# A nanobody against the R3H domain of SQS1

The nanobody covers a surface of the R3H domain of Yarrowia lipolytica protein SQS1 where a helix lies beside a β-sheet and its adjoining loops. Binding is inferred throughout from predicted structures, and neither structures nor outcomes are measured.

Target sequence: LMTVEEARKEIEIFINAPNKPMVLDFPPMGAEFRSVLKKLSACYHLKPDIHGVQKSKHVSMLRTS

Starting nanobody: EVQLVESGGGVVQPGGSLRLSCAASGFTLSDFNLYWYRQAAGIERELIAAIMIAGSTWYVDSVKGRFTISRDNSENTMYLQMNSLRAEDTGLYYCARQSEYYYDDDDPDERYSWGQGTLVTVSS

Here is the predicted structure of the unmutated complex.
Amino acid sequence: LMTVEEARKEIEIFINAPNKPMVLDFPPMGAEFRSVLKKLSACYHLKPDIHGVQKSKHVSMLRTS
Amino acid sequence: EVQLVESGGGVVQPGGSLRLSCAASGFTLSDFNLYWYRQAAGIERELIAAIMIAGSTWYVDSVKGRFTISRDNSENTMYLQMNSLRAEDTGLYYCARQSEYYYDDDDPDERYSWGQGTLVTVSS
Repeated sequence: LMTVEEARKEIEIFINAPNKPMVLDFPPMGAEFRSVLKKLSACYHLKPDIHGVQKSKHVSMLRTS
Repeated sequence: EVQLVESGGGVVQPGGSLRLSCAASGFTLSDFNLYWYRQAAGIERELIAAIMIAGSTWYVDSVKGRFTISRDNSENTMYLQMNSLRAEDTGLYYCARQSEYYYDDDDPDERYSWGQGTLVTVSS
């Protein structure tokens, strides 16, 4: 299972590579950790979105301008 | 042009091992999330493993502890080590790269870059 520290590291690598993908997709995970990811996205000024259904639900984080 | 080419599939007995490779060209492999999917006959493709840009990994429950995703950035190649194979692991295995851009879709994997697939058959 992904930890908060792993998620933070993924986000920090993502934001420091601005000329690469415009979206960071996280793998499917439970509702509690998806809520953690949404809070983390706010800390890094990224726009969160949810994709998929039920067990396939996952969070994406989109760079803002 | 972005291309992904899978190899390493074959026929193996239950309990056996295989290593799949996904050779990438047209992009730097470590700049994108990468995925392994599999598809059994008559079933939709299933995401089974992911490796994220900073190296975090994820596995679907049915393969945890048996499969390991990895990448070798110097070879621009991703791998799936499959151990303790079972008959239910039989299927066509695809590697995929995340899309470069966000699309407001219900099924974002429709925008991924996909390989052609490599067949794994687990039979006695």

Numbering is sequential along each chain, with no antibody scheme. All mutations are in the binder, and each mutant is compared with the parent, meaning the best design so far.

## CDR1 and the wider interface

Binder D31, in CDR1, forms a salt bridge with target K20. Does predicted binding get worse or better with D31K?

Worse, most likely. K31 finds no lasting partner, and neighboring F32 loses target P21. Placing a positive charge near target K20 plausibly adds repulsion, beyond simply removing the bridge.

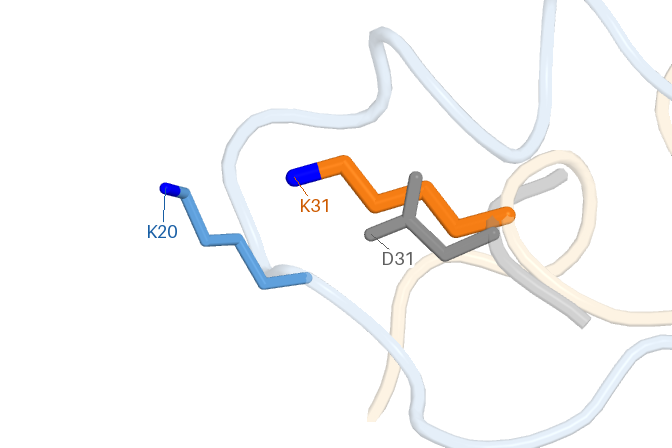
D31K beside target K20, with the old side chain gray, the new one orange and target residues blue. These views use one predicted model apiece and draw its polar contacts as dashes; some don't hold up in repeat predictions, and the text doesn't count them.

Binder N33 hydrogen-bonds to the backbone of target D25, S56 bonds to target E10, and P108 rests on target H51. Which direction does predicted binding move with N33E+S56H+P108R?

Downward. H56 gains a hydrogen bond to target E6 and R108 a salt bridge with target D25, but E33 brings a negative charge close to that same aspartate. Repulsion may outweigh the gains, though no mutation is tested separately.

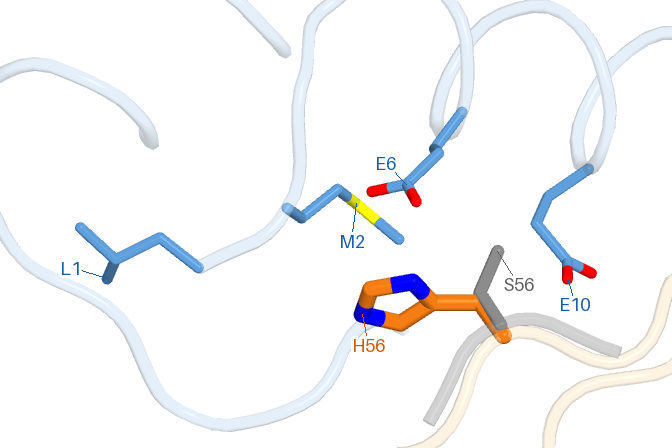
S56H with target L1, M2, E6 and E10.

## CDR2, the helix and the proline pair

Binder A54 sits against target helix residues K9, E10 and I13, its backbone bonded to E10. Can I order A54E without worrying about losing binding?

No, predicted binding drops sharply. The mutant cannot be placed reliably on the target. Glutamate is probably too large for this spot, and its charge may also repel target E10.

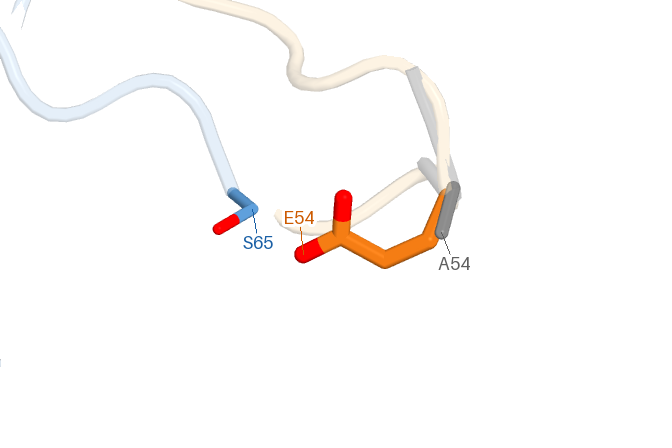
A54E, with the old binder laid onto the new pose and target S65 drawn.

Binder I53 touches target I13, F14 and L24, W58 lies on target P27 and P28, and Y101 grazes target M22 and V23. How does predicted affinity change with I53R+W58I+Y101E?

It falls steeply. R53 keeps its backbone bond to target E10 but loses F14 and L24, I58 loses target P28, and E101 only brushes target V23. Poorer hydrophobic packing is a likely cause, though the blame cannot be divided.

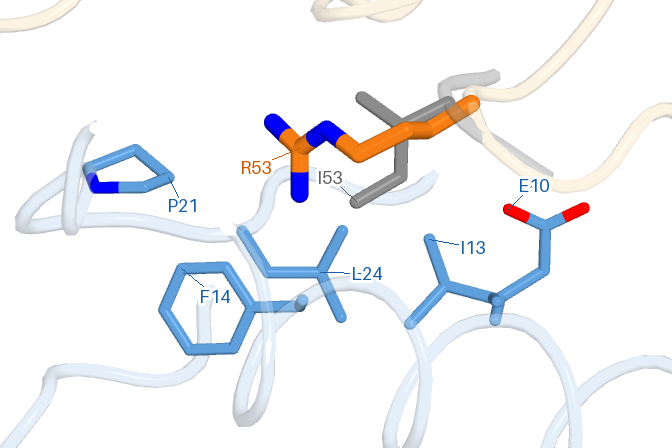
I53R with target E10, I13, F14, P21 and L24.

Binder A54 offers the target helix only a methyl side chain. Should I expect A54Y to leave binding intact, or change it?

Expect a large change for the worse. No dependable bound arrangement emerges. Tyrosine is uncharged, which suggests that bulk alone is enough to disrupt the fit.

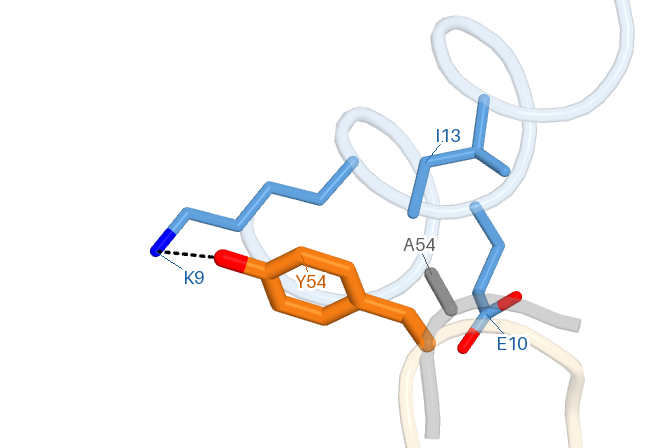
A54Y with target K9, E10 and I13.

Binder W58 covers target P27 and P28 and hydrogen-bonds to the P28 backbone. Does the W58Y mutant gain or lose affinity?

Neither; predicted affinity is about unchanged, and the parent keeps W58. Y58 lacks the hydrogen bond but still covers both prolines. An aromatic face, a common partner for proline rings, may be the main requirement.

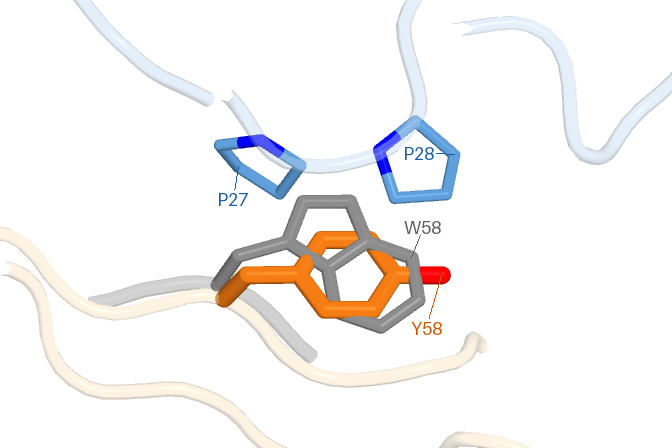
W58Y with target P27 and P28.

## CDR3 and the neighboring loops

Binder Y112, in CDR3, only skims target D25. Does predicted binding get worse or better with Y112R?

Most likely neither, and the mutation is not kept. R112 forms no stable contact despite the nearby acid. Elsewhere, binder P108 gains target H58 while E100 loses its backbone bond to target M22, shifts that may offset each other.

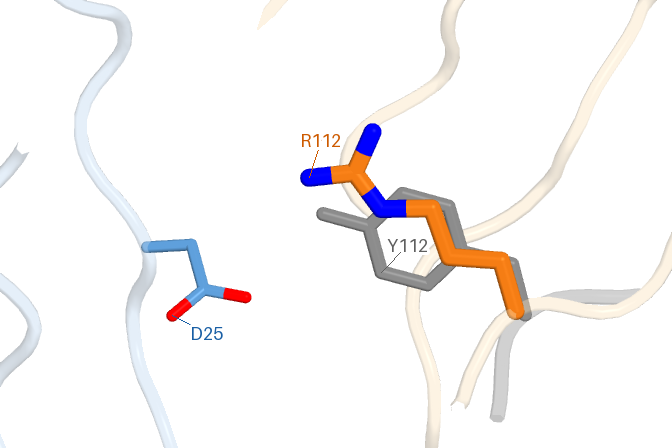
Y112R with target D25.

Binder D31 pairs with target K20, while I53 and A54 lie against the target helix. Which direction does predicted binding move with D31L+I53K+A54W?

Far downward. The model finds no trustworthy placement. Given the other large residues tried at position 54, tryptophan is a strong suspect, but the other mutations may contribute.

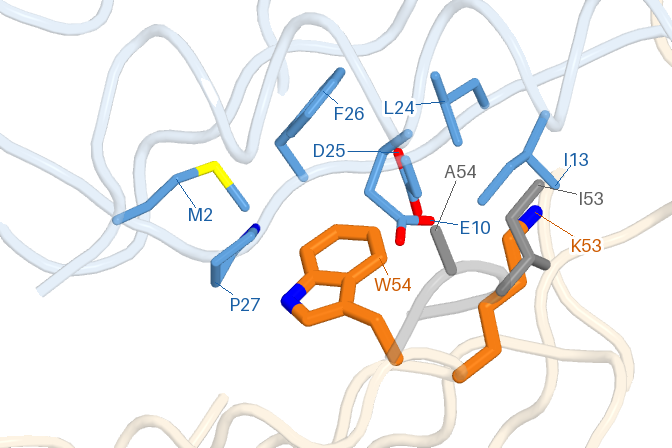
A54W and I53K with target M2, E10, I13, L24, D25, F26 and P27.

Binder Y102 touches target V23, D49, H51 and L62 and hydrogen-bonds to D49. Can I order Y102P without worrying about losing binding?

Yes, predicted binding improves slightly, and this mutant becomes the parent. P102 retains only target L62, but binder D106 now bonds to target H51, and binder D104 no longer sits near the like-charged target D49. Proline may favor a loop shape that places these acids better.

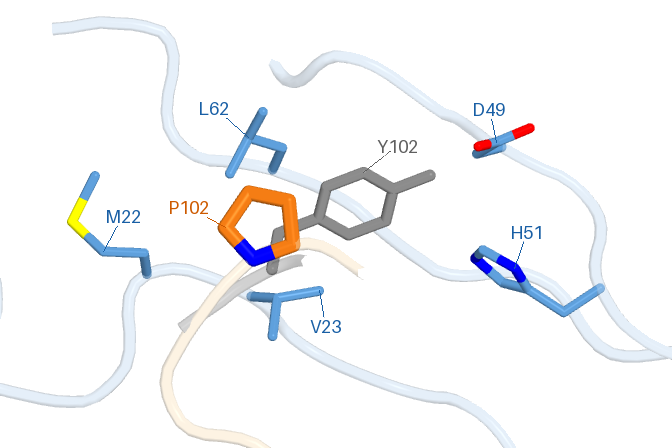
Y102P with target M22, V23, D49, H51 and L62.

Binder F32 leans on target P21. What happens to predicted affinity with F32L?

It falls slightly. L32 hardly reaches the proline, and binder D31 loses its salt bridge with target K20. Leucine probably fills this space less well than a flat ring.

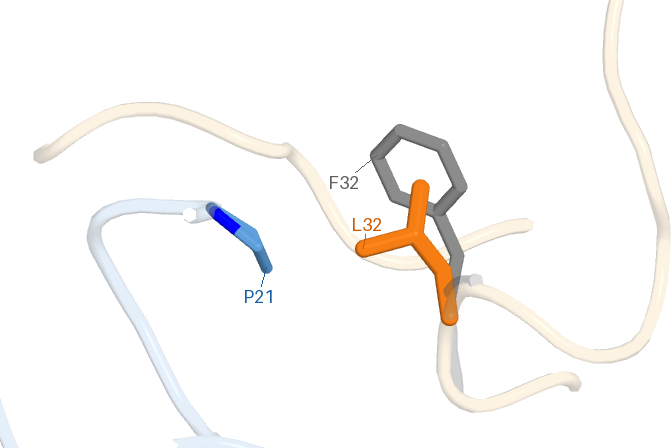
F32L with target P21.

In this parent, binder Y103 hydrogen-bonds to target D25 and touches target H51. Should I expect Y103V to leave binding intact, or change it?

Expect it to stay intact; the parent is retained. V103 has no persistent contact, but binder Y112 now bonds to target D25 and R111 to target H58, which may compensate.

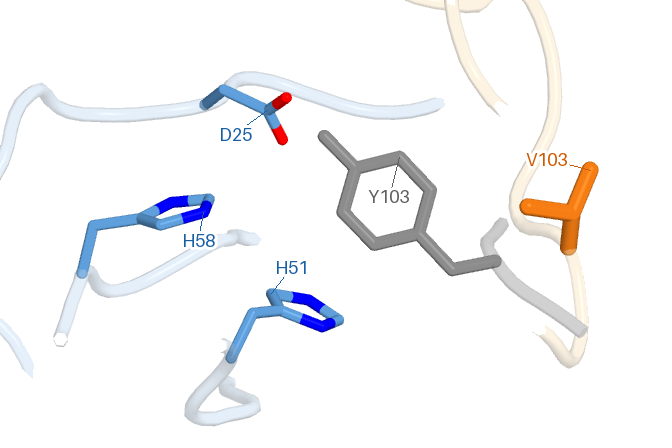
Y103V with target D25, H51 and H58.

## The helix and the adjoining strand

Binder A54 still nestles against target K9, E10 and I13. Does the A54R mutant gain or lose affinity?

It loses a great deal of predicted affinity, and no reliable complex is modelled. Arginine could in principle pair with target E10, yet acidic, aromatic and basic replacements all fare badly. Lack of room is the simplest explanation.

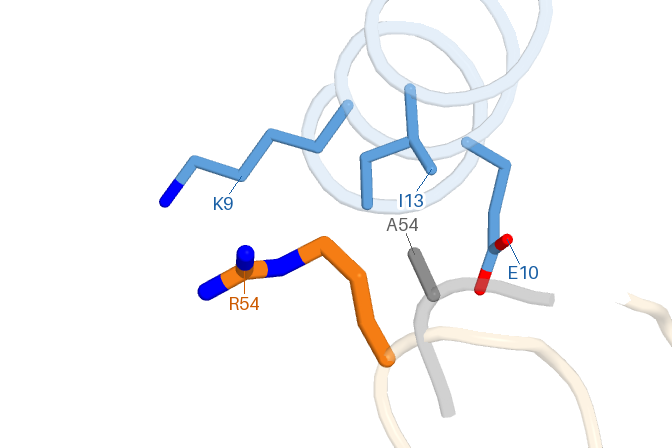
A54R with target K9, E10 and I13.

Binder D31 pairs with target K20, W58 covers the target prolines, and D105 has no regular partner. Does predicted binding get worse or better with D31T+W58Y+D105S?

Worse, most likely. T31 touches target K20 without a salt bridge, Y58 keeps the prolines, and S105 stays free. Binder M52 loses target L24 and I53 loses target I13 and F14, suggesting that CDR2 sits less snugly. W58Y alone is neutral in the starting design, so the cost may depend on the combination.

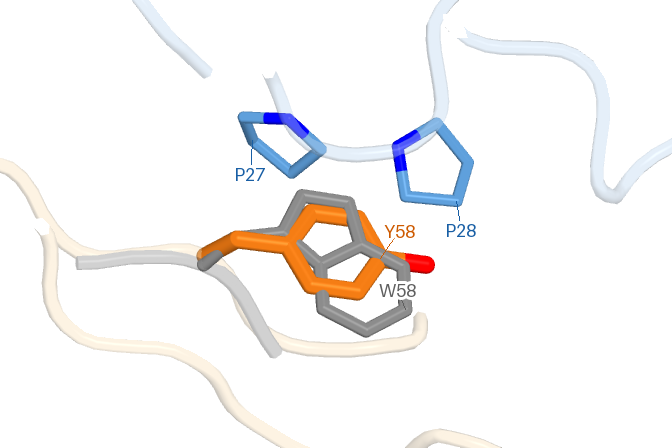
W58Y with target P27 and P28.

Binder Q98 hydrogen-bonds to the backbone of target V23. Which direction does predicted binding move with Q98Y?

Sharply downward. Y98 rests against target D25 without that bond, and CDR1 shifts, with D31 losing target K20 and F32 losing target P21. Glutamine's slim amide probably meets the strand backbone in a way that a bulky ring cannot.

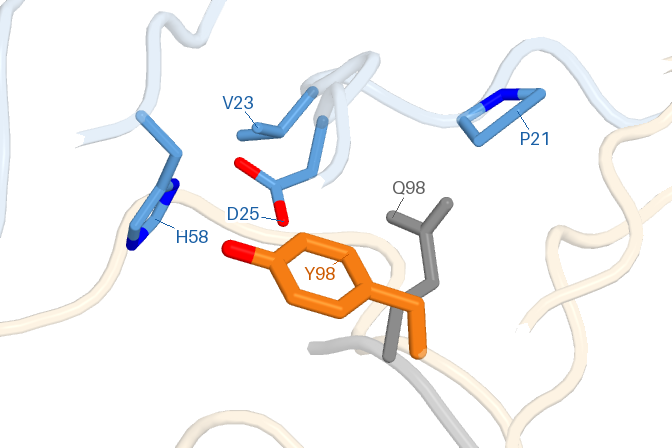
Q98Y with target P21, V23, D25 and H58.

## CDR1 and the end of CDR3

The ring of binder F32 contacts target P21. Can I order F32Y without worrying about losing binding?

Yes, binding is predicted to hold steady, though the parent keeps F32. Y32 preserves the proline contact. Together with F32L, this suggests a mild preference for an aromatic side chain.

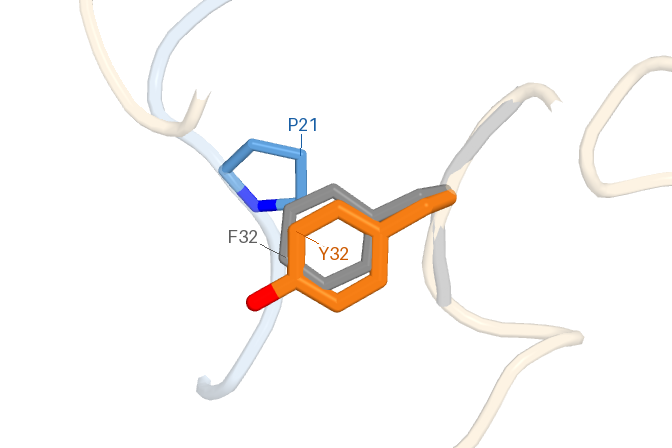
F32Y with target P21.

Binder R111 makes only glancing contact with target H58. How does predicted affinity respond to R111E?

It holds steady, and R111 stays. E111 has no lasting partner, while contacts elsewhere are both gained and lost. Charge at this position seems to matter little in this parent.

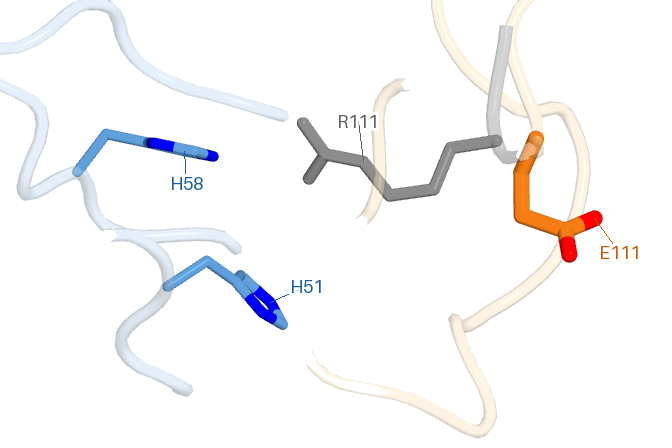
R111E with target H51 and H58.

Binder Y112 remains at the fringe of target D25. Should I expect Y112N to leave binding intact, or change it?

Expect a change for the better; this mutant becomes the parent. N112 makes no stable contact itself, but binder Q98 now packs against target V23 and D25 and adds a bond to the D25 backbone. A smaller residue may let Q98 settle onto the strand, which would fit the lack of benefit from the long arginine, though the effect is indirect.

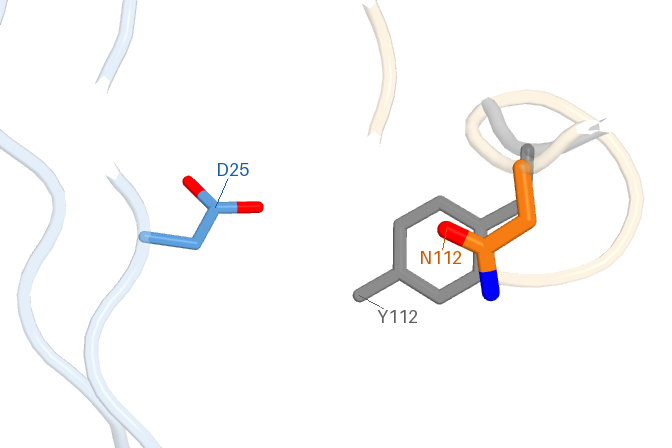
Y112N with target D25.

Binder D31 bridges to target K20, N33 bonds to the backbone of target D25, and D105 lacks a steady partner. Does the D31T+N33T+D105S mutant gain or lose affinity?

It gains a little predicted affinity and is carried forward. T33 keeps the backbone bond and also packs against target D25, to which binder Y35 now hydrogen-bonds. T31 gives up the salt bridge and just grazes target N19, while S105 brushes target H51. A closer fit around target D25 may explain the gain, but no mutant isolates N33T.

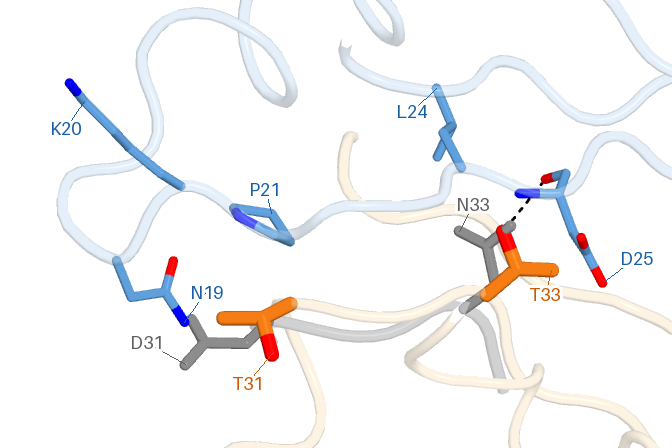
N33T and D31T with target N19, K20, P21, L24 and D25.

## The whole interface

The best design overall carries D31T+N33T+Y102P+D105S+Y112N. It is predicted to bind far better than the starting nanobody, with a confidently modelled interface.

Final sequence: EVQLVESGGGVVQPGGSLRLSCAASGFTLSTFTLYWYRQAAGIERELIAAIMIAGSTWYVDSVKGRFTISRDNSENTMYLQMNSLRAEDTGLYYCARQSEYPYDSDDPDERNSWGQGTLVTVSS

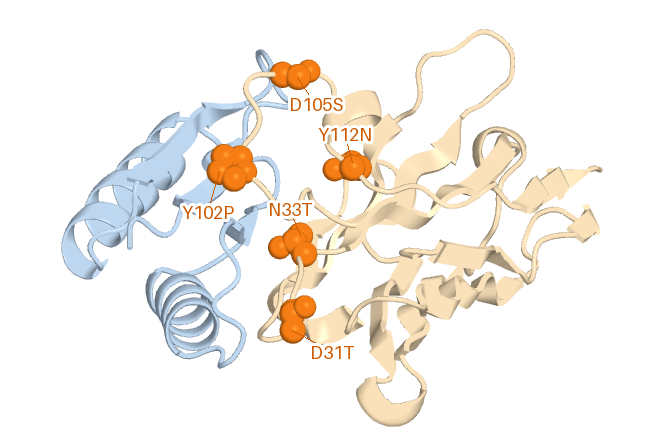
The final complex, with the target pale blue, the binder pale orange and side chains that differ from the start as orange spheres.

The predictions favor a binder whose CDR2 lies tightly against the target helix, with the backbone of positions 53 to 56 and the S56 hydroxyl bonding to target E10. Hydrophobic M52 and I53 together cover target I13, F14, L24 and F26. Position 54 appears to need a very small side chain, and position 58 an aromatic face for target P27 and P28.

Along the sheet, the predictions favor polar partners. Binder Q98 bonds to the backbone of target V23 and D25, while binder T33, Y35 and R111 surround D25 and binder D106 meets target H51. Proline at 102 and asparagine at 112 seem to help indirectly, by shaping CDR3.

Above all, the predictions argue against bulk at binder position 54 and tyrosine at 98. They also disfavor lysine at 31 and, less certainly because the evidence comes from combined mutations, a positive charge at 53 or an acid at 33 beside target D25.